# Tuning a minibinder against a bacterial HD domain protein

The surface this binder covers is mostly helical, with a neighbouring loop, and mixes hydrophobic side chains with polar and charged ones. It belongs to a bacterial HD domain protein, and the minibinder is 66 residues long.

Target sequence: MLNKKTEERIKKEAYKFIHKGGRNGWDDVHTLCAAKWMKKLIAKEGGDQRILIPAIYFHDTGYPNLGKRYSYNQVMKAKLNHARIAGKNVRKVLPKLGFCKEEINRISYLVENHDKHNNIKEKDRQLVFEADGLAQIDWRQVKPTFSKEDTIRFLKEYYKERKKYMKTKTGKKYLKELMRATKIYLKNWK

Starting binder: QFKEFTKKELKKVLKKIKKVFKEDGQKFNFKEKDFSLSAFGVFNKMKSVTGLSQKALEKIYEILVS

The two are predicted to dock like this:
Amino acid sequence: MLNKKTEERIKKEAYKFIHKGGRNGWDDVHTLCAAKWMKKLIAKEGGDQRILIPAIYFHDTGYPNLGKRYSYNQVMKAKLNHARIAGKNVRKVLPKLGFCKEEINRISYLVENHDKHNNIKEKDRQLVFEADGLAQIDWRQVKPTFSKEDTIRFLKEYYKERKKYMKTKTGKKYLKELMRATKIYLKNWK
Amino acid sequence: QFKEFTKKELKKVLKKIKKVFKEDGQKFNFKEKDFSLSAFGVFNKMKSVTGLSQKALEKIYEILVS
């Protein structure tokens, strides 16, 4: 169990790397949403909060400041390095928070590989993938930052790339709920 | 806005990406129908491949934005 005081320290340190207003406000709120989903997943599926919660807080800390307006080419370029940079951020920060070398290595490994989801074989990596994925379509918490047309394209690609890799009973259940909500959101989009 | 390929453009892009996989020592286990016409979607699928090197991903990025 990870106590609230330690979690707040992890959050504070991770948010030093997250650019306020980045990606039209996405960067401000996505990590909090992913952390909430990680807690829901751990509650039902198990897993070590002391490893998984720092991993989810740090997973996107490697993005540069893309600001309020950005192109998909800029996002693609940022994605090339973001996971590796995030792993370096874990190694720089977590010793100061009392994490041991083995814990830091495990957390950094999860962060560095969080985008590599086509053949995940271990529970920890699976939960990081699922928490991140659920957060990406939880539009009640984190509104889409693209045009309606581009949001529809994003959702089509998301369904192709993430649905078949959702493996946990809990992740599959929440994916169904969120996909229904995204359809309602799109119908009501003016 | 998403950059989109024609089907013909996607075929040419995938041919180049297949060569990058070969040079990286990785098997290209995809068919044309597995890909969207979106450069962003192609890139995200390539980033999801376990074992593909960072240098290979950089080459794929350059192919997709050229």

All structures and effects here come from computation, not from experiment. Each mutant carries one change to the binder and is compared with the current lead, initially the starting design.

## F to Y at position 40

Problem: F40, in the binder's second helix, rests against the target's V75, M76 and K79. What does adding a hydroxyl do?

Solution: The modelled interface is essentially unchanged, and F40 stays. Tyrosine keeps those contacts and also reaches the target's Y72, so either ring seems to fit.

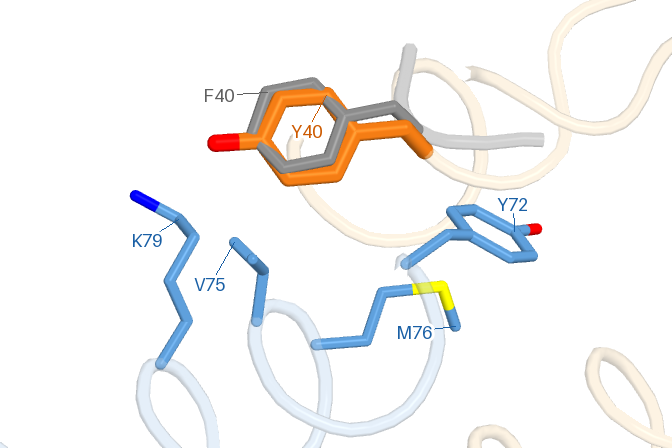
F to Y at position 40, with the old side chain gray, the new one orange, and target residues Y72, V75, M76 and K79 blue. The close-ups each come from a single predicted structure, whose polar contacts are dashed; the text goes by what most predictions agree on, which may be fewer bonds.

## Q to M at position 54

Problem: Q54, in the binder's third helix, hydrogen-bonds to the target's N81 and the backbone of L80. How does methionine compare?

Solution: The modelled interface deteriorates. Methionine lies against L80 but makes neither hydrogen bond, and hydrophobic contact is probably a poor substitute.

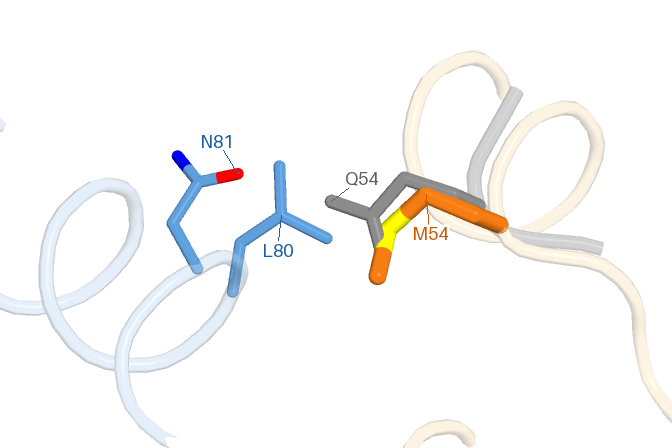
Q to M at position 54, beside target L80 and N81.

## Q to F at position 54

Problem: What if phenylalanine replaces the same glutamine, with its bonds to the target's L80 and N81?

Solution: Here the modelled interface deteriorates, and the binder cannot be placed reliably. Its contacts are therefore uncertain, though this ring has no way to make glutamine's hydrogen bonds.

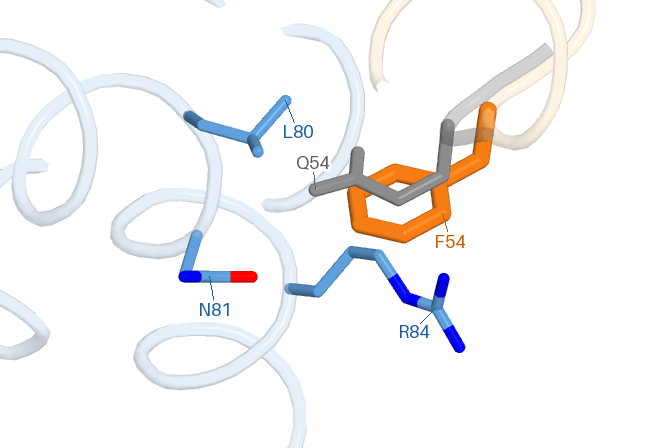
Q to F at position 54, with target L80, N81 and R84.

## F to S at position 40

Problem: Serine replaces the ring lying on the target's V75, M76 and K79. What follows?

Solution: The modelled interface deteriorates sharply, leaving no trustworthy pose. Since phenylalanine and tyrosine both serve, this patch likely needs a large side chain to cover it.

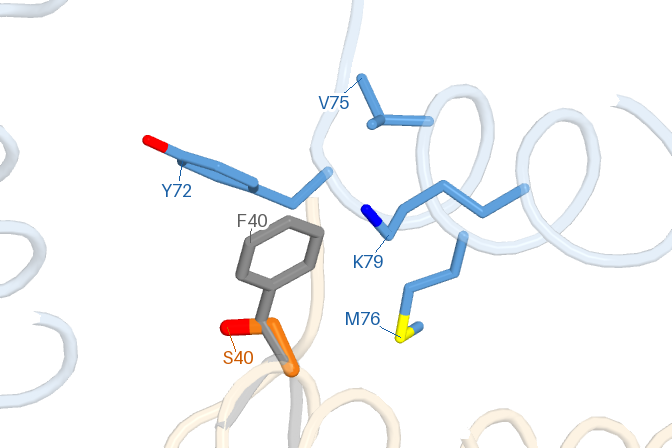
F to S at position 40, overlaid on the earlier pose, with target Y72, V75, M76 and K79.

## E to I at position 4

Problem: E4, in the binder's opening loop, forms a salt bridge with the target's R153. How does isoleucine fare?

Solution: The modelled interface improves, and this mutant becomes the current lead. I4 packs against R153, while the binder's S36 and S38 gain contacts with the target's E157. Arginine's hydrocarbon stem may offer a compact side chain more than the salt bridge provided.

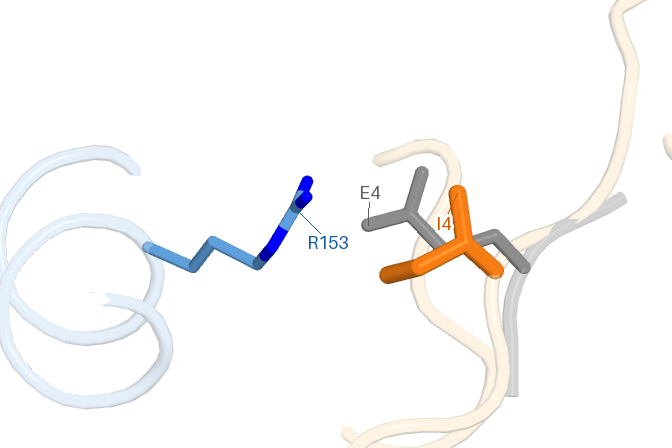
E to I at position 4, beside target R153.

## G to D at position 51

Problem: G51, in a binder loop, has no lasting contact with the target. What happens with aspartate?

Solution: With D51 the modelled interface improves, and the change is carried forward. Aspartate hydrogen-bonds to the target's N118, which the binder's T50 releases, and the binder's V49 settles against the target's Y165. The carboxylate may be a better partner for the asparagine amide.

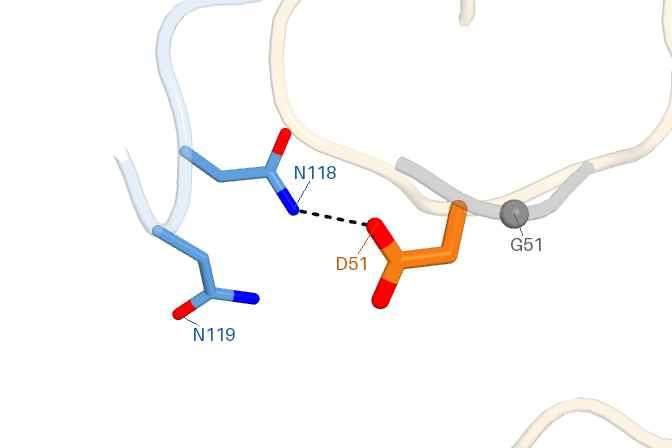
G to D at position 51, with target N118 and N119.

## I to F at position 4

Problem: I4 leans on the target's R153. What does phenylalanine do there?

Solution: The modelled interface deteriorates, so I4 remains. The ring also packs on R153, and the contacts do not explain the difference.

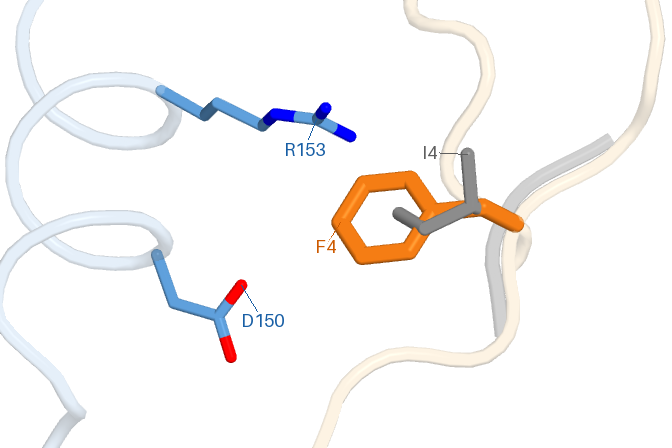
I to F at position 4, with target D150 and R153.

## F to L at position 43

Problem: F43, in the binder's second helix, covers the target's M76, K79 and L80. How does leucine compare?

Solution: This mutant's modelled interface deteriorates. Leucine retains M76 and L80 but loses K79, and the binder's D51 no longer bonds to the target's N118. The broader ring probably fills this space better.

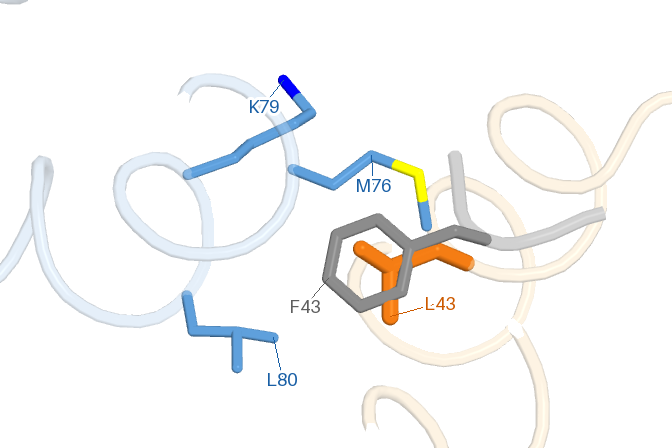
F to L at position 43, against target M76, K79 and L80.

## Q to Y at position 54

Problem: Q54 bonds to the target's N81 and L80 backbone. What does tyrosine, both aromatic and polar, make of the site?

Solution: The modelled interface deteriorates. Tyrosine packs on both residues and bonds to N81, but not to the L80 backbone. Glutamine's slender amide seems especially suited to engaging both.

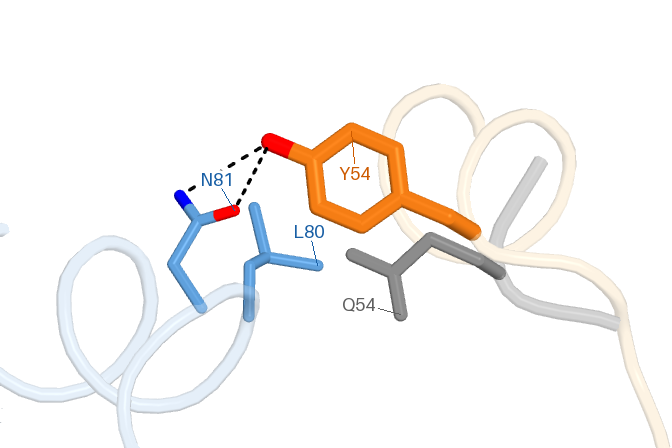
Q to Y at position 54, beside target L80 and N81.

## K to H at position 45

Problem: In the current lead, K45 of the second helix only grazes the target's E161. What does histidine bring?

Solution: The modelled interface holds steady, and K45 is kept. Histidine likewise just brushes E161, so there is probably little at stake.

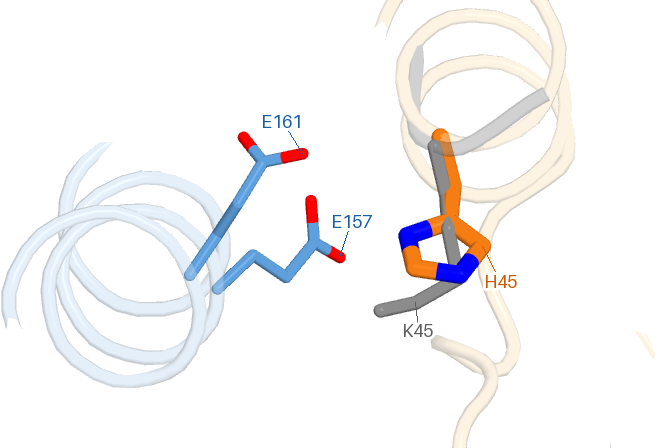
K to H at position 45, near target E157 and E161.

## Y to I at position 61

Problem: Y61, in the binder's third helix, lies across the target's M76, K77 and L80. What is the effect of isoleucine?

Solution: The modelled interface deteriorates. Isoleucine keeps these contacts and adds the target's N73, but the binder's Q54 and E58 lose their interactions with L80. The smaller side chain may seat the helix differently.

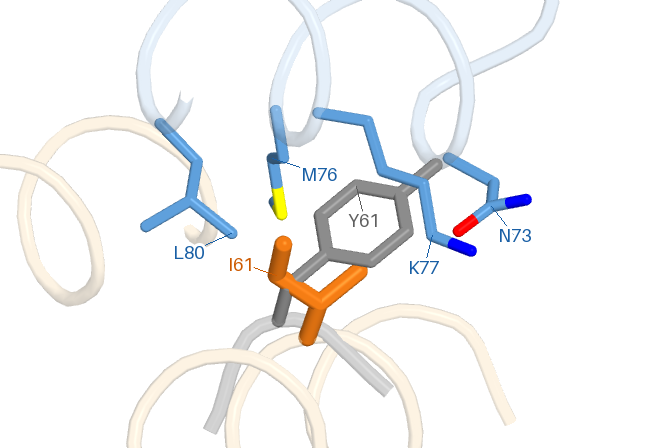
Y to I at position 61, with target N73, M76, K77 and L80.

## Y to S at position 61

Problem: What if serine takes the place of that tyrosine over the target's M76, K77 and L80?

Solution: Now the modelled interface deteriorates severely. Serine reaches only M76, and the binder's Q54 loses its bond to the L80 backbone. The trend from tyrosine through isoleucine to serine suggests that coverage matters here.

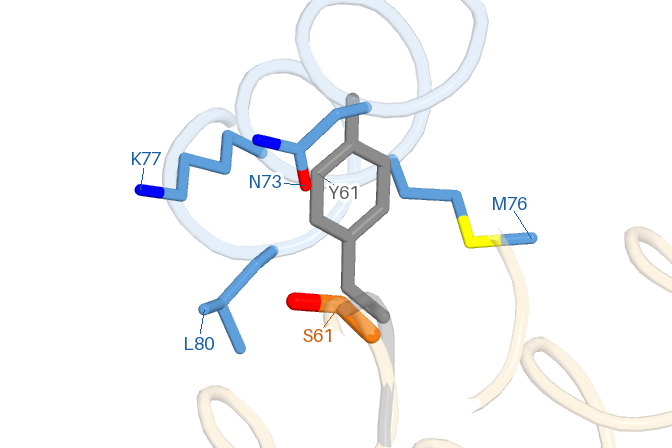
Y to S at position 61, with target N73, M76, K77 and L80.

## K to F at position 45

Problem: K45 has only glancing contact with the target's E161. How does phenylalanine fare?

Solution: The modelled interface stays much the same, as does the current lead. The ring finds no stable partner, consistent with a peripheral position.

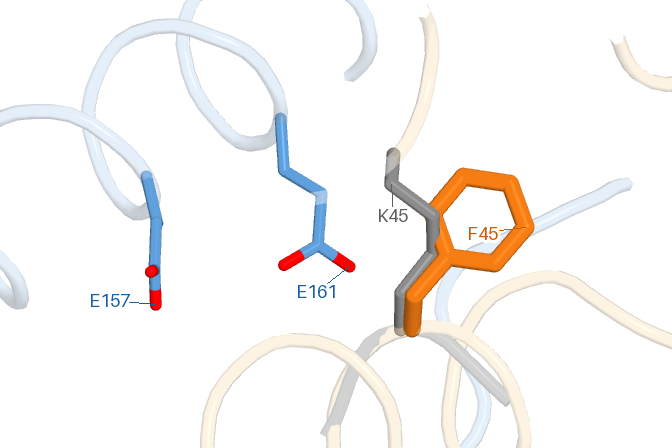
K to F at position 45, near target E157 and E161.

## K to Y at position 47

Problem: K47, in the binder's second helix, touches the target's L80 and forms a salt bridge with D115. What happens with tyrosine?

Solution: The modelled interface improves, giving a new current lead. Y47 packs on the target's K79, L80, D115 and K116. Its hydroxyl bonds to the K79 backbone and its own backbone to K116, while the binder's S48 gains bonds to the backbones of D115 and N118. Bridging the target's helix and loop likely outweighs the lost salt bridge.

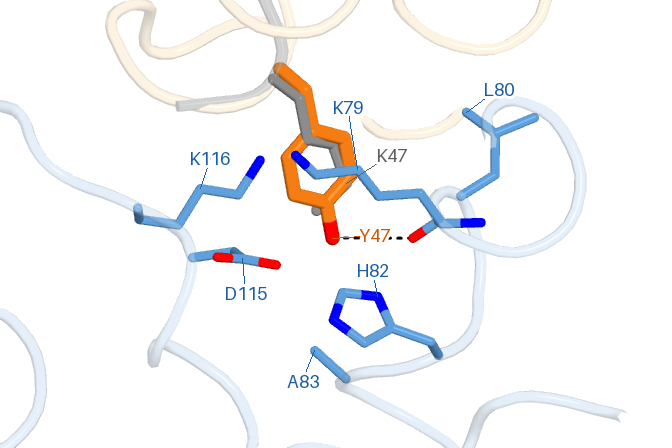
K to Y at position 47, with target K79, L80, D115 and K116.

## A to S at position 39

Problem: A39, in the binder's second helix, sits at the fringe of the target's M76. What does serine do?

Solution: The modelled interface hardly shifts, and A39 stays. Serine is just as marginal, its hydroxyl apparently finding no target partner.

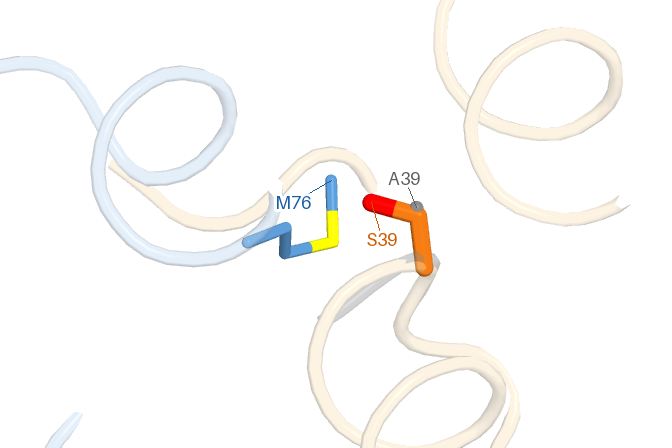
A to S at position 39, near target M76.

## T to Q at position 50

Problem: T50, in a binder loop, now scarcely meets the target's N118. How does the longer glutamine compare?

Solution: The modelled interface comes out about level, so T50 is retained. Glutamine bonds to the target's N113 and R125 and packs on K116. However, the binder's Y47, S48 and V49 each give up a contact, which may cancel the gain.

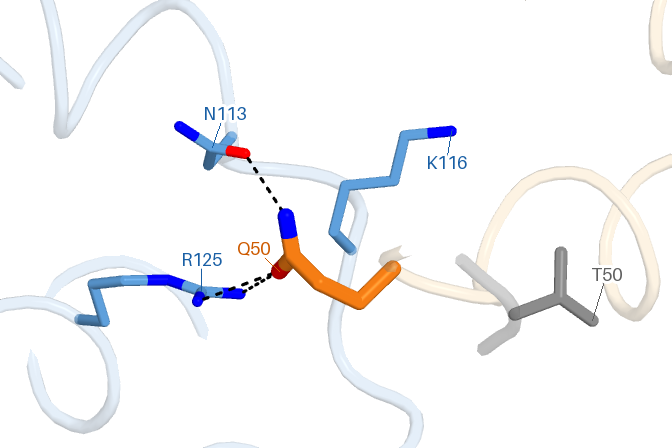
T to Q at position 50, with the old binder overlaid on the new pose beside target N113, K116 and R125.

## Q to T at position 1

Problem: Q1, at the binder's tip, skims the target's Y72 and D150. What is the effect of threonine?

Solution: There is no clear change in the modelled interface, and Q1 remains. Threonine makes equally faint contact, suggesting that this side chain contributes little.

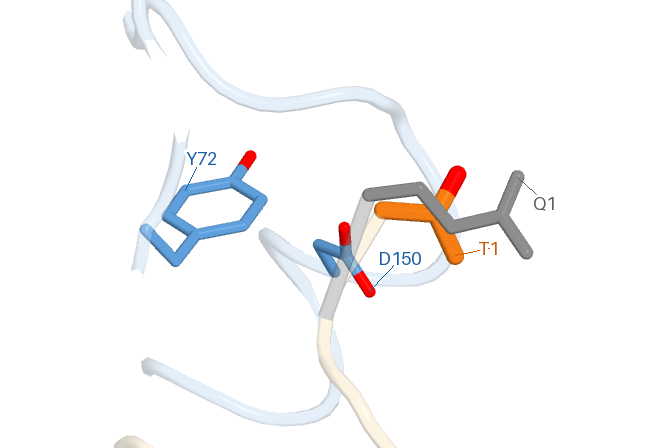
Q to T at position 1, near target Y72 and D150.

## What this target wants from a binder

The best design combines E to I at position 4, G to D at position 51 and K to Y at position 47. Its modelled interface is confidently predicted and greatly improved over the start.

Final binder: QFKIFTKKELKKVLKKIKKVFKEDGQKFNFKEKDFSLSAFGVFNKMYSVTDLSQKALEKIYEILVS

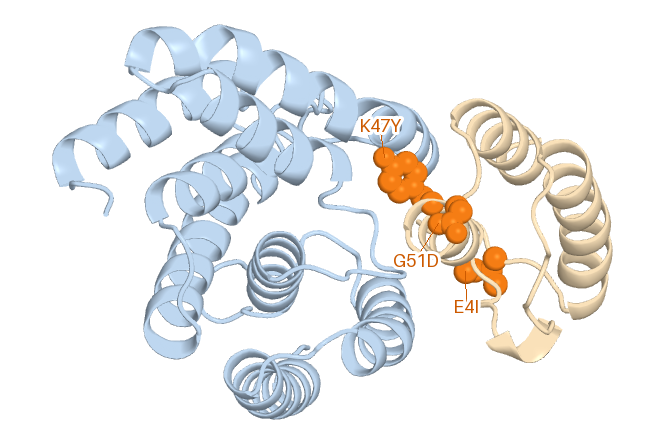
The final complex, with the target pale blue, the binder pale orange and the changed side chains as orange spheres.

The predictions favor aromatic side chains at binder positions 40, 43 and 61, covering the target's helix around M76 and L80. Position 40 accepts phenylalanine or tyrosine. Beside this core, they favor Q54 bonding to the target's N81 and L80 backbone, Y47 spanning helix and loop, D51 facing the target's N118, and I4 against the target's R153.

They disfavor shrinking the core aromatics, especially to serine, replacing Q54 with methionine or an aromatic, and placing phenylalanine at position 4. Positions 1, 39, 45 and 50 tolerate the changes tried without benefiting. An extra contact does not by itself improve the modelled interface, and a salt bridge can be worth trading for a well-fitting side chain.